# Engineering a nanobody against a TY-Chap domain protein

The target was a TY-Chap central domain-containing protein from Cyanobacteriota, possibly represented here by a single domain. Its binding site spanned several strands and loops, mixing aromatic side chains with charged ones.

Target sequence: MNPPPLPNLHDRVAEILRRSGVPYLEQDGAFFVDRGTTRVTVLLCTWNQYSVVRIYAPVASHFVRVDETLTRFLACENNRVLFGKFSLDMEARCIWFEHALLGDFLDADELLVALESVAAIADEYDEPIAAMSGGERFSD

Starting nanobody sequence: QVQLVESGGGLVQVGGSLRLSCVVSGSAADIDFIGWYRQAPGKRREMVADINFYGKINYAGSVKGRFTISRDNAKKTSYLQMNNVKPEDTGVYYCRLITRDSYWGQGTQVTVSS

The predicted pose of the binder on its target:
Amino acid sequence: MNPPPLPNLHDRVAEILRRSGVPYLEQDGAFFVDRGTTRVTVLLCTWNQYSVVRIYAPVASHFVRVDETLTRFLACENNRVLFGKFSLDMEARCIWFEHALLGDFLDADELLVALESVAAIADEYDEPIAAMSGGERFSD
Amino acid sequence: QVQLVESGGGLVQVGGSLRLSCVVSGSAADIDFIGWYRQAPGKRREMVADINFYGKINYAGSVKGRFTISRDNAKKTSYLQMNNVKPEDTGVYYCRLITRDSYWGQGTQVTVSS
């Protein structure tokens, strides 16, 4: 009903994606970019007084094992990656890779670099993380 | 903005059947990753069944072969068909739209009586 506090941001994200040539789907104010077997979601929201772009992709689901091997791996990779972080959602038993940007001053490179990082890392690490956690890739 | 409403809970006799429904409204994302969870008294909320983006279905071992999850994308509705219910199936059943921010319904009580 009420347009989000972000109509300018939505148009800006759409323009960046369109000009970049990145194929995307748009539904209900969110954007989706597929990379291999991975679907990256770009979600627009607010945090305090700021417009925020959240970029996230699923890595593994239905994990049954959260041991030192897995947690150390995730922590060490979070130390190595420049854009984004792995997160462990214990309630959903999902592992995500995600990054957030301020939307109020968003430029094209900020969005596209973060999007590439999330897409590439989630796609690269889904199989080994599924194996370590006793879970599965979302496409499996 | 996004709301999930469960219905169909109630009292059911051991060995009986019950069908739960979850209607999703106001979704801002692909609604295809949806699941059912349950919480028995004194226990954590646990996954029962889910359907992901690709149509892959997963069941908890304790319900496999007895419960069936399905969805109707046109109606934005997920169903949980519960057959051959057992006393351990008693609990509050929740649907969840599984995104990074996760949206939950308020739950519907299922009570299995002998």

Residues are numbered sequentially along each chain, not by an antibody scheme. All structures and binding changes were computed rather than measured. Each round modified the best design so far, called the incumbent, and was judged against it.

## Round 1: T99I

The T99I mutation in CDR3 was predicted to compromise affinity for the target. The original threonine only grazed target Y56 and W96, and the isoleucine variant could not be placed reliably on the target. Such faint starting contacts did not explain the loss. The starting design remained the incumbent.

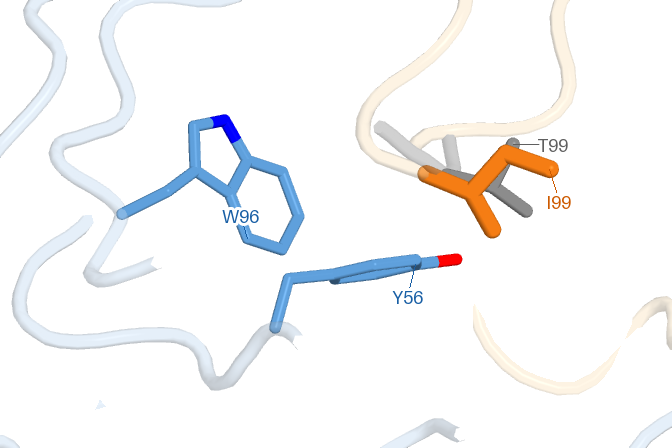
T99I beside target Y56 and W96, with the old side chain in gray, the new one in orange and target residues in blue. Throughout, dashed lines are the polar contacts of just the one model drawn; the description keeps to bonds found in a majority of the models.

## Round 2: T99V

The T99V variant was expected to bind more weakly than the incumbent and was discarded. It too lacked a dependable modelled complex. Valine has nearly the shape of threonine, with a methyl replacing the hydroxyl, which suggested that polarity mattered more than size near target Y56 and W96.

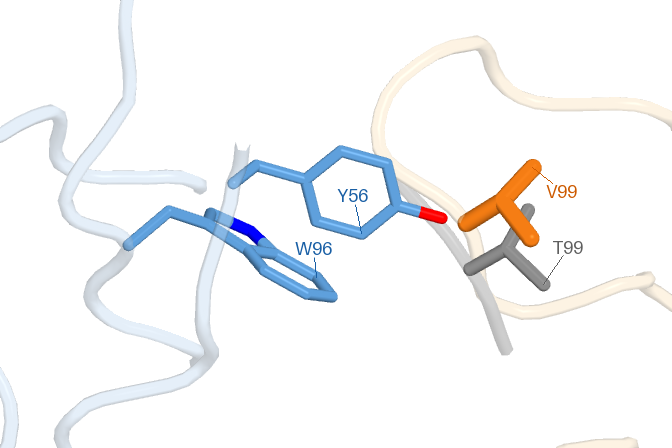
T99V beside target Y56 and W96.

## Round 3: N58H

With N58H in CDR2, the nanobody was predicted to bind more tightly and became the incumbent. Asparagine had rested against target H62 and hydrogen-bonded to target E136. Histidine preserved both interactions and also packed against E136. Its ring probably offered more contact surface while still supplying a hydrogen-bond donor.

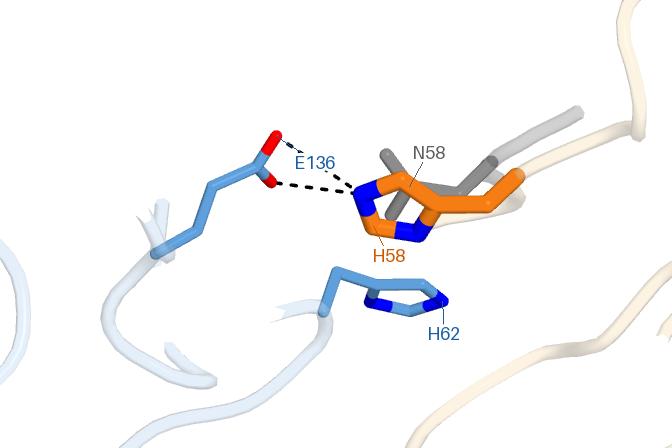
N58H with target H62 and E136.

## Round 4: T99Q

Variant T99Q showed essentially no change in computed affinity and was not adopted. In the incumbent, threonine lay against target Y56, whereas glutamine only brushed target Y56 and W96. Tolerance of a longer polar residue, where isoleucine and valine had fared worse, supported a preference for polarity.

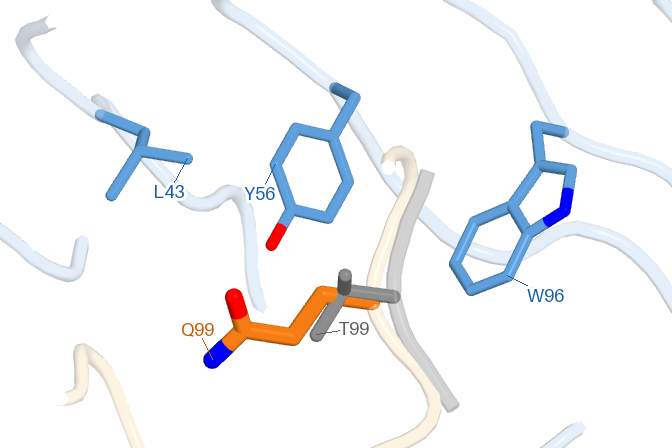
T99Q with target L43, Y56 and W96.

## Round 5: F53Y

The F53Y mutation in CDR2 left predicted affinity about the same. Both rings lay against target R39, as aromatic faces often do with arginine, and the added hydroxyl found no new partner. Phenylalanine was retained.

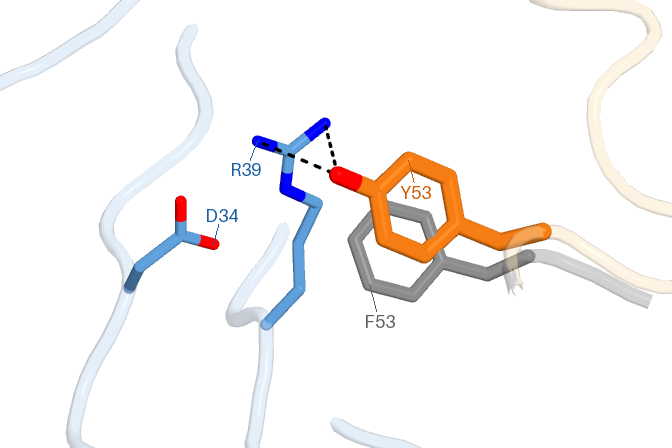
F53Y near target D34 and R39.

## Round 6: R96A

The R96A variant was expected to bind about as tightly as the incumbent. This CDR3 arginine had formed a salt bridge with target D89 and touched target A92; alanine made no lasting contact. Binder K76 also lost its salt bridge to target D28.

New packing may have compensated, with binder D32 meeting target W96 and F138, and binder F33 meeting target S61. The mutation was not kept.

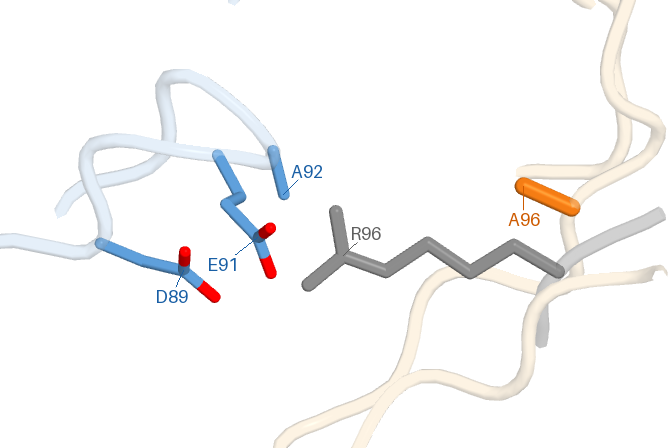
R96A with target D89, E91 and A92.

## Round 7: D32E

With D32E in CDR1, modelled binding was much like the incumbent's. Neither acidic side chain engaged the target consistently, so the extra methylene apparently had little to offer. Binder F33 gained contact with target S61, but the incumbent stood.

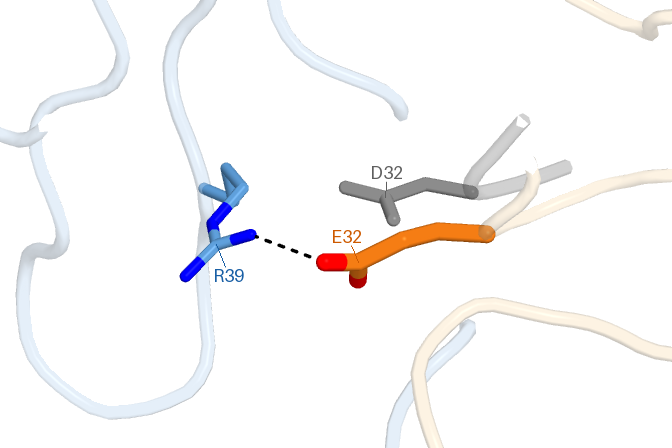
D32E near target R39.

## Round 8: Y103W

Variant Y103W gave no appreciable change in predicted affinity. The CDR3 tyrosine had only skimmed target L43, and tryptophan made no persistent contact despite its larger ring system. The position appeared peripheral, and tyrosine stayed.

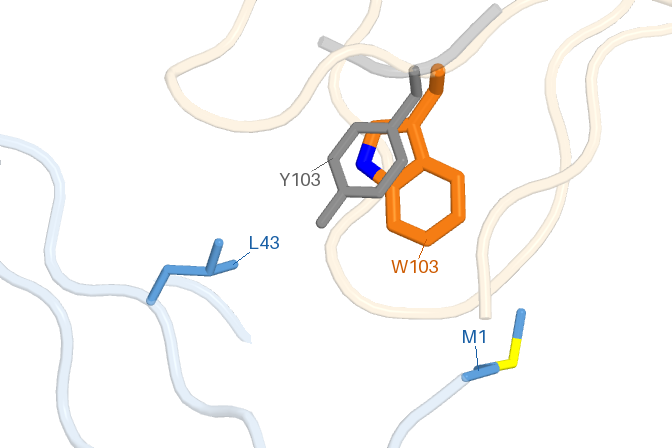
Y103W near target M1 and L43.

## Round 9: D50N

The D50N mutation in CDR2 severely reduced predicted affinity and was rejected. Aspartate had hydrogen-bonded to target H62, whereas the asparagine variant had no trustworthy binding geometry. Because these side chains are similar in size, the result suggested a need for the carboxylate, perhaps as a strong hydrogen-bond acceptor for the histidine.

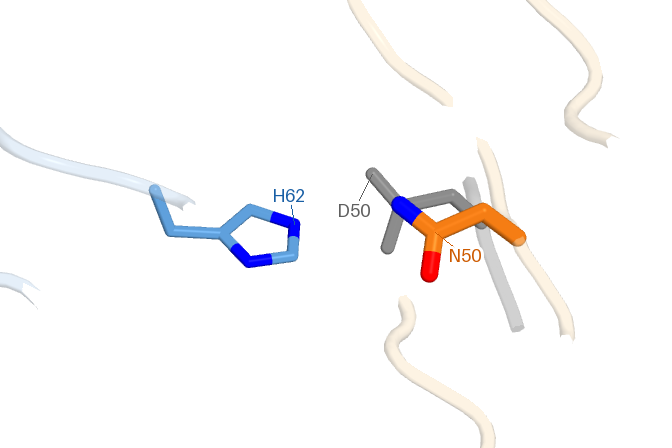
D50N beside target H62.

## Round 10: F53D/D101M

The F53D/D101M variant was expected to bind about as well as the incumbent and was set aside. In CDR2, aspartate kept only a trace of the phenylalanine's contact with target R39. In CDR3, methionine exchanged a salt bridge to target R54 for nonpolar packing against target L43.

Elsewhere, binder R100 gained a salt bridge to target D89, while binder D30 approached the like-charged target D28. Gains and losses may have cancelled, but the effects of the individual mutations could not be separated.

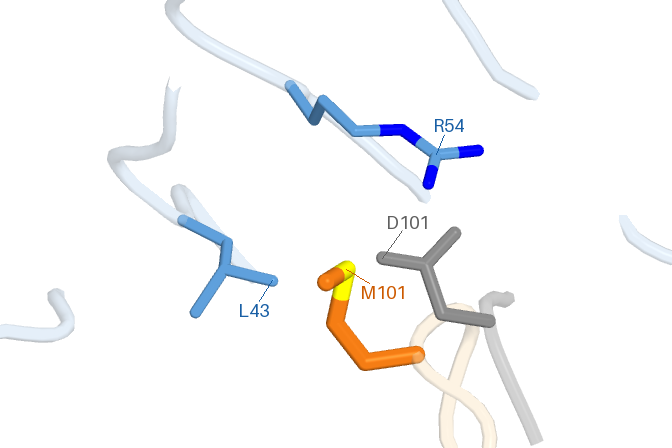
D101M with target L43 and R54.

## Round 11: D30E

With D30E in CDR1, predicted binding stayed about level. Aspartate had leaned on target F32, while the longer glutamate hydrogen-bonded to target Q27. Binder K56 lost its hydrogen bond to the backbone of target D140. The exchange appeared even, and aspartate was retained.

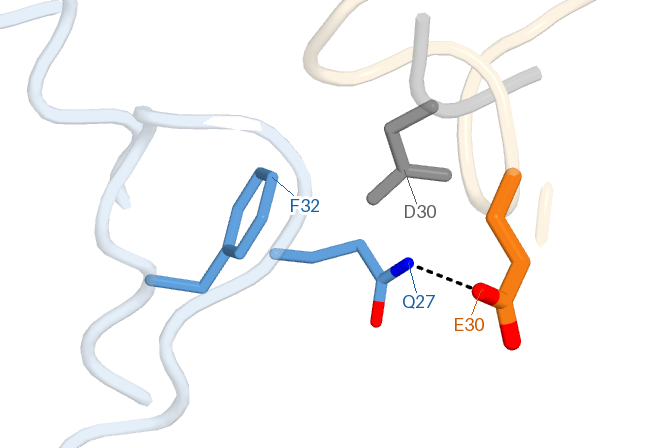
D30E with target Q27 and F32.

## Round 12: Y54W

Variant Y54W showed a gain in computed affinity and became the incumbent. Like tyrosine, the CDR2 tryptophan hydrogen-bonded to the backbone of target T37 and lay against target T37, F138 and S139.

Nearby, binder K56 gained a salt bridge to target D140 and moved its backbone hydrogen bond from that residue to target R137. Framework W104 lost contact with target E91. Either the broader ring or the rearranged lysine could have accounted for the gain.

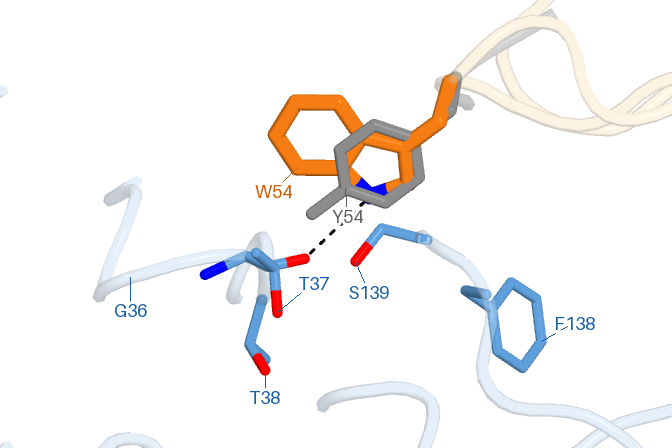
Y54W with target G36, T37, T38, F138 and S139.

## Round 13: F33I

With F33I in CDR1, the nanobody was predicted to bind more tightly, and the mutation was carried forward. Phenylalanine had contacted target C94 and F138; isoleucine kept only F138. However, binder D30 gained a salt bridge to target R39, and binder I31 settled against target R39 and P58.

In CDR2, F53 lost contact with target R39, W54 its packing against target T37, and K56 its hydrogen bond to target R137. The smaller side chain may have let CDR1 sit closer, outweighing those losses.

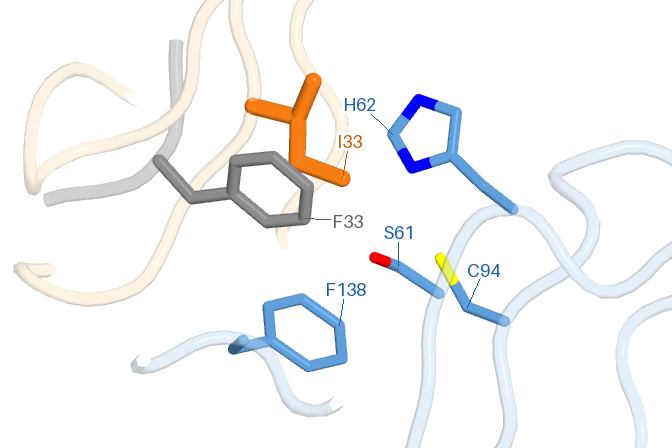
F33I with target S61, H62, C94 and F138.

## Round 14: I33A

The I33A mutation sharply lowered predicted affinity and was rejected. Alanine lost the contact with target F138, and the nanobody shifted on the target. Binder D30 parted from target F32 and R39, and binder I31 from R39, although CDR2 recovered contacts with target T37, R39 and D140. Position 33 seemed to need enough hydrophobic bulk to reach F138 and hold CDR1 in place.

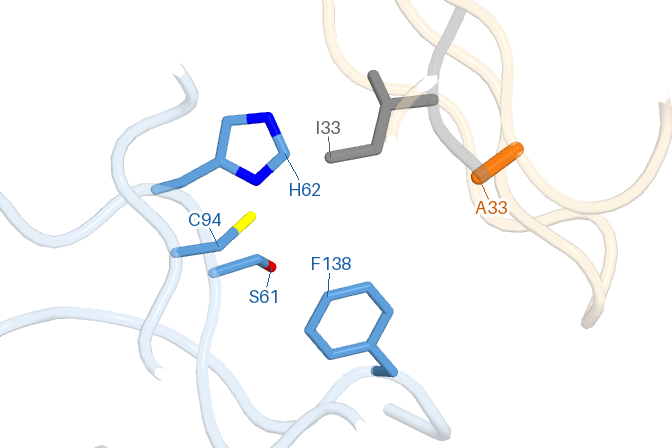
I33A with target S61, H62, C94 and F138.

## Round 15: K56L

The K56L variant was expected to bind more weakly than the incumbent, so lysine stayed. This CDR2 residue had packed against target E136 and formed a salt bridge with it; leucine instead lay against target D140. Binder I31 lost its contacts with target R39 and P58, and binder H58 its hydrogen bond to target H62.

New packing by binder D32 against target W96, and by binder F53 and W54 against target R39, did not make up the difference. A nonpolar side chain probably suited this acidic loop poorly.

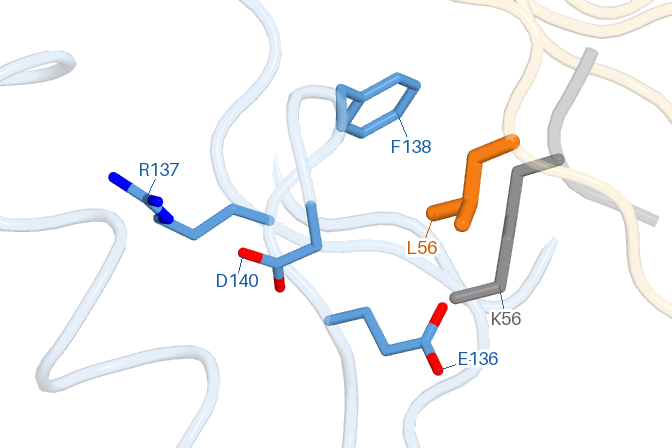
K56L with target E136, R137, F138 and D140.

## Round 16: W54Y/T99Q

Variant W54Y/T99Q showed a gain in predicted affinity and became the incumbent. The restored CDR2 tyrosine lay against target F138 and S139, as tryptophan had, and the CDR3 glutamine grazed target W96, as threonine had. Binder K56 lost its salt bridge to target E136, so that bridge was apparently dispensable.

These contacts did not explain the improvement, and neither mutation could be credited alone. Earlier, T99Q had been neutral and tryptophan had outperformed tyrosine, suggesting that their effects depended on the surrounding sequence.

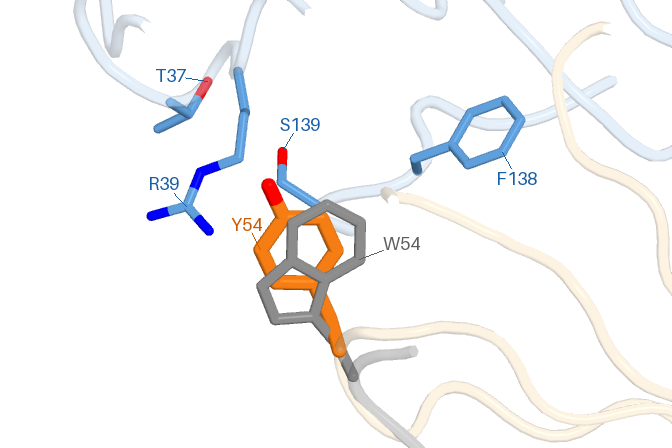
W54Y with target T37, R39, F138 and S139.

## The final design

The best design overall carried F33I/N58H/T99Q and was predicted to bind far better than the starting nanobody, with a confidently modelled interface.

Final sequence: QVQLVESGGGLVQVGGSLRLSCVVSGSAADIDIIGWYRQAPGKRREMVADINFYGKIHYAGSVKGRFTISRDNAKKTSYLQMNNVKPEDTGVYYCRLIQRDSYWGQGTQVTVSS

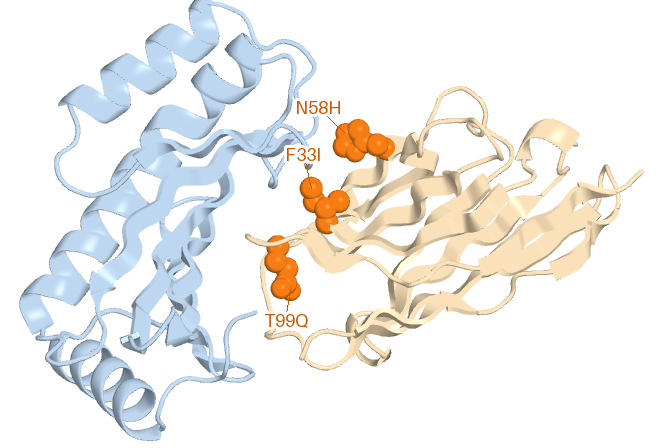
The final complex, with the target in pale blue, the binder in pale orange and the side chains changed from the start as orange spheres.

## What this target wants from a binder

In CDR2, the predictions favored aspartate at 50 to hydrogen-bond with target H62, and histidine at 58 to engage target H62 and E136. They also favored lysine at 56 beside the acidic loop, and tyrosine or tryptophan at 54, depending on context, against target F138 and S139. Binder N52, never varied, hydrogen-bonded to the backbone of that phenylalanine.

In CDR1, they favored a medium-sized hydrophobic residue, isoleucine, at 33 against target F138. In the final model, binder A29, D30 and I31 extended the interface across target F32, T41, Y56 and R39.

In CDR3, they favored a polar residue at 99. Binder R100 and D101 formed salt bridges with target E98 and R54, respectively, although neither was tested alone. The substitutions tried at binder positions 30, 32, 53, 96 and 103 made little predicted difference.

The changes to avoid, by these predictions, were above all asparagine at 50 and alanine at 33, followed by leucine at 56 and isoleucine or valine at 99.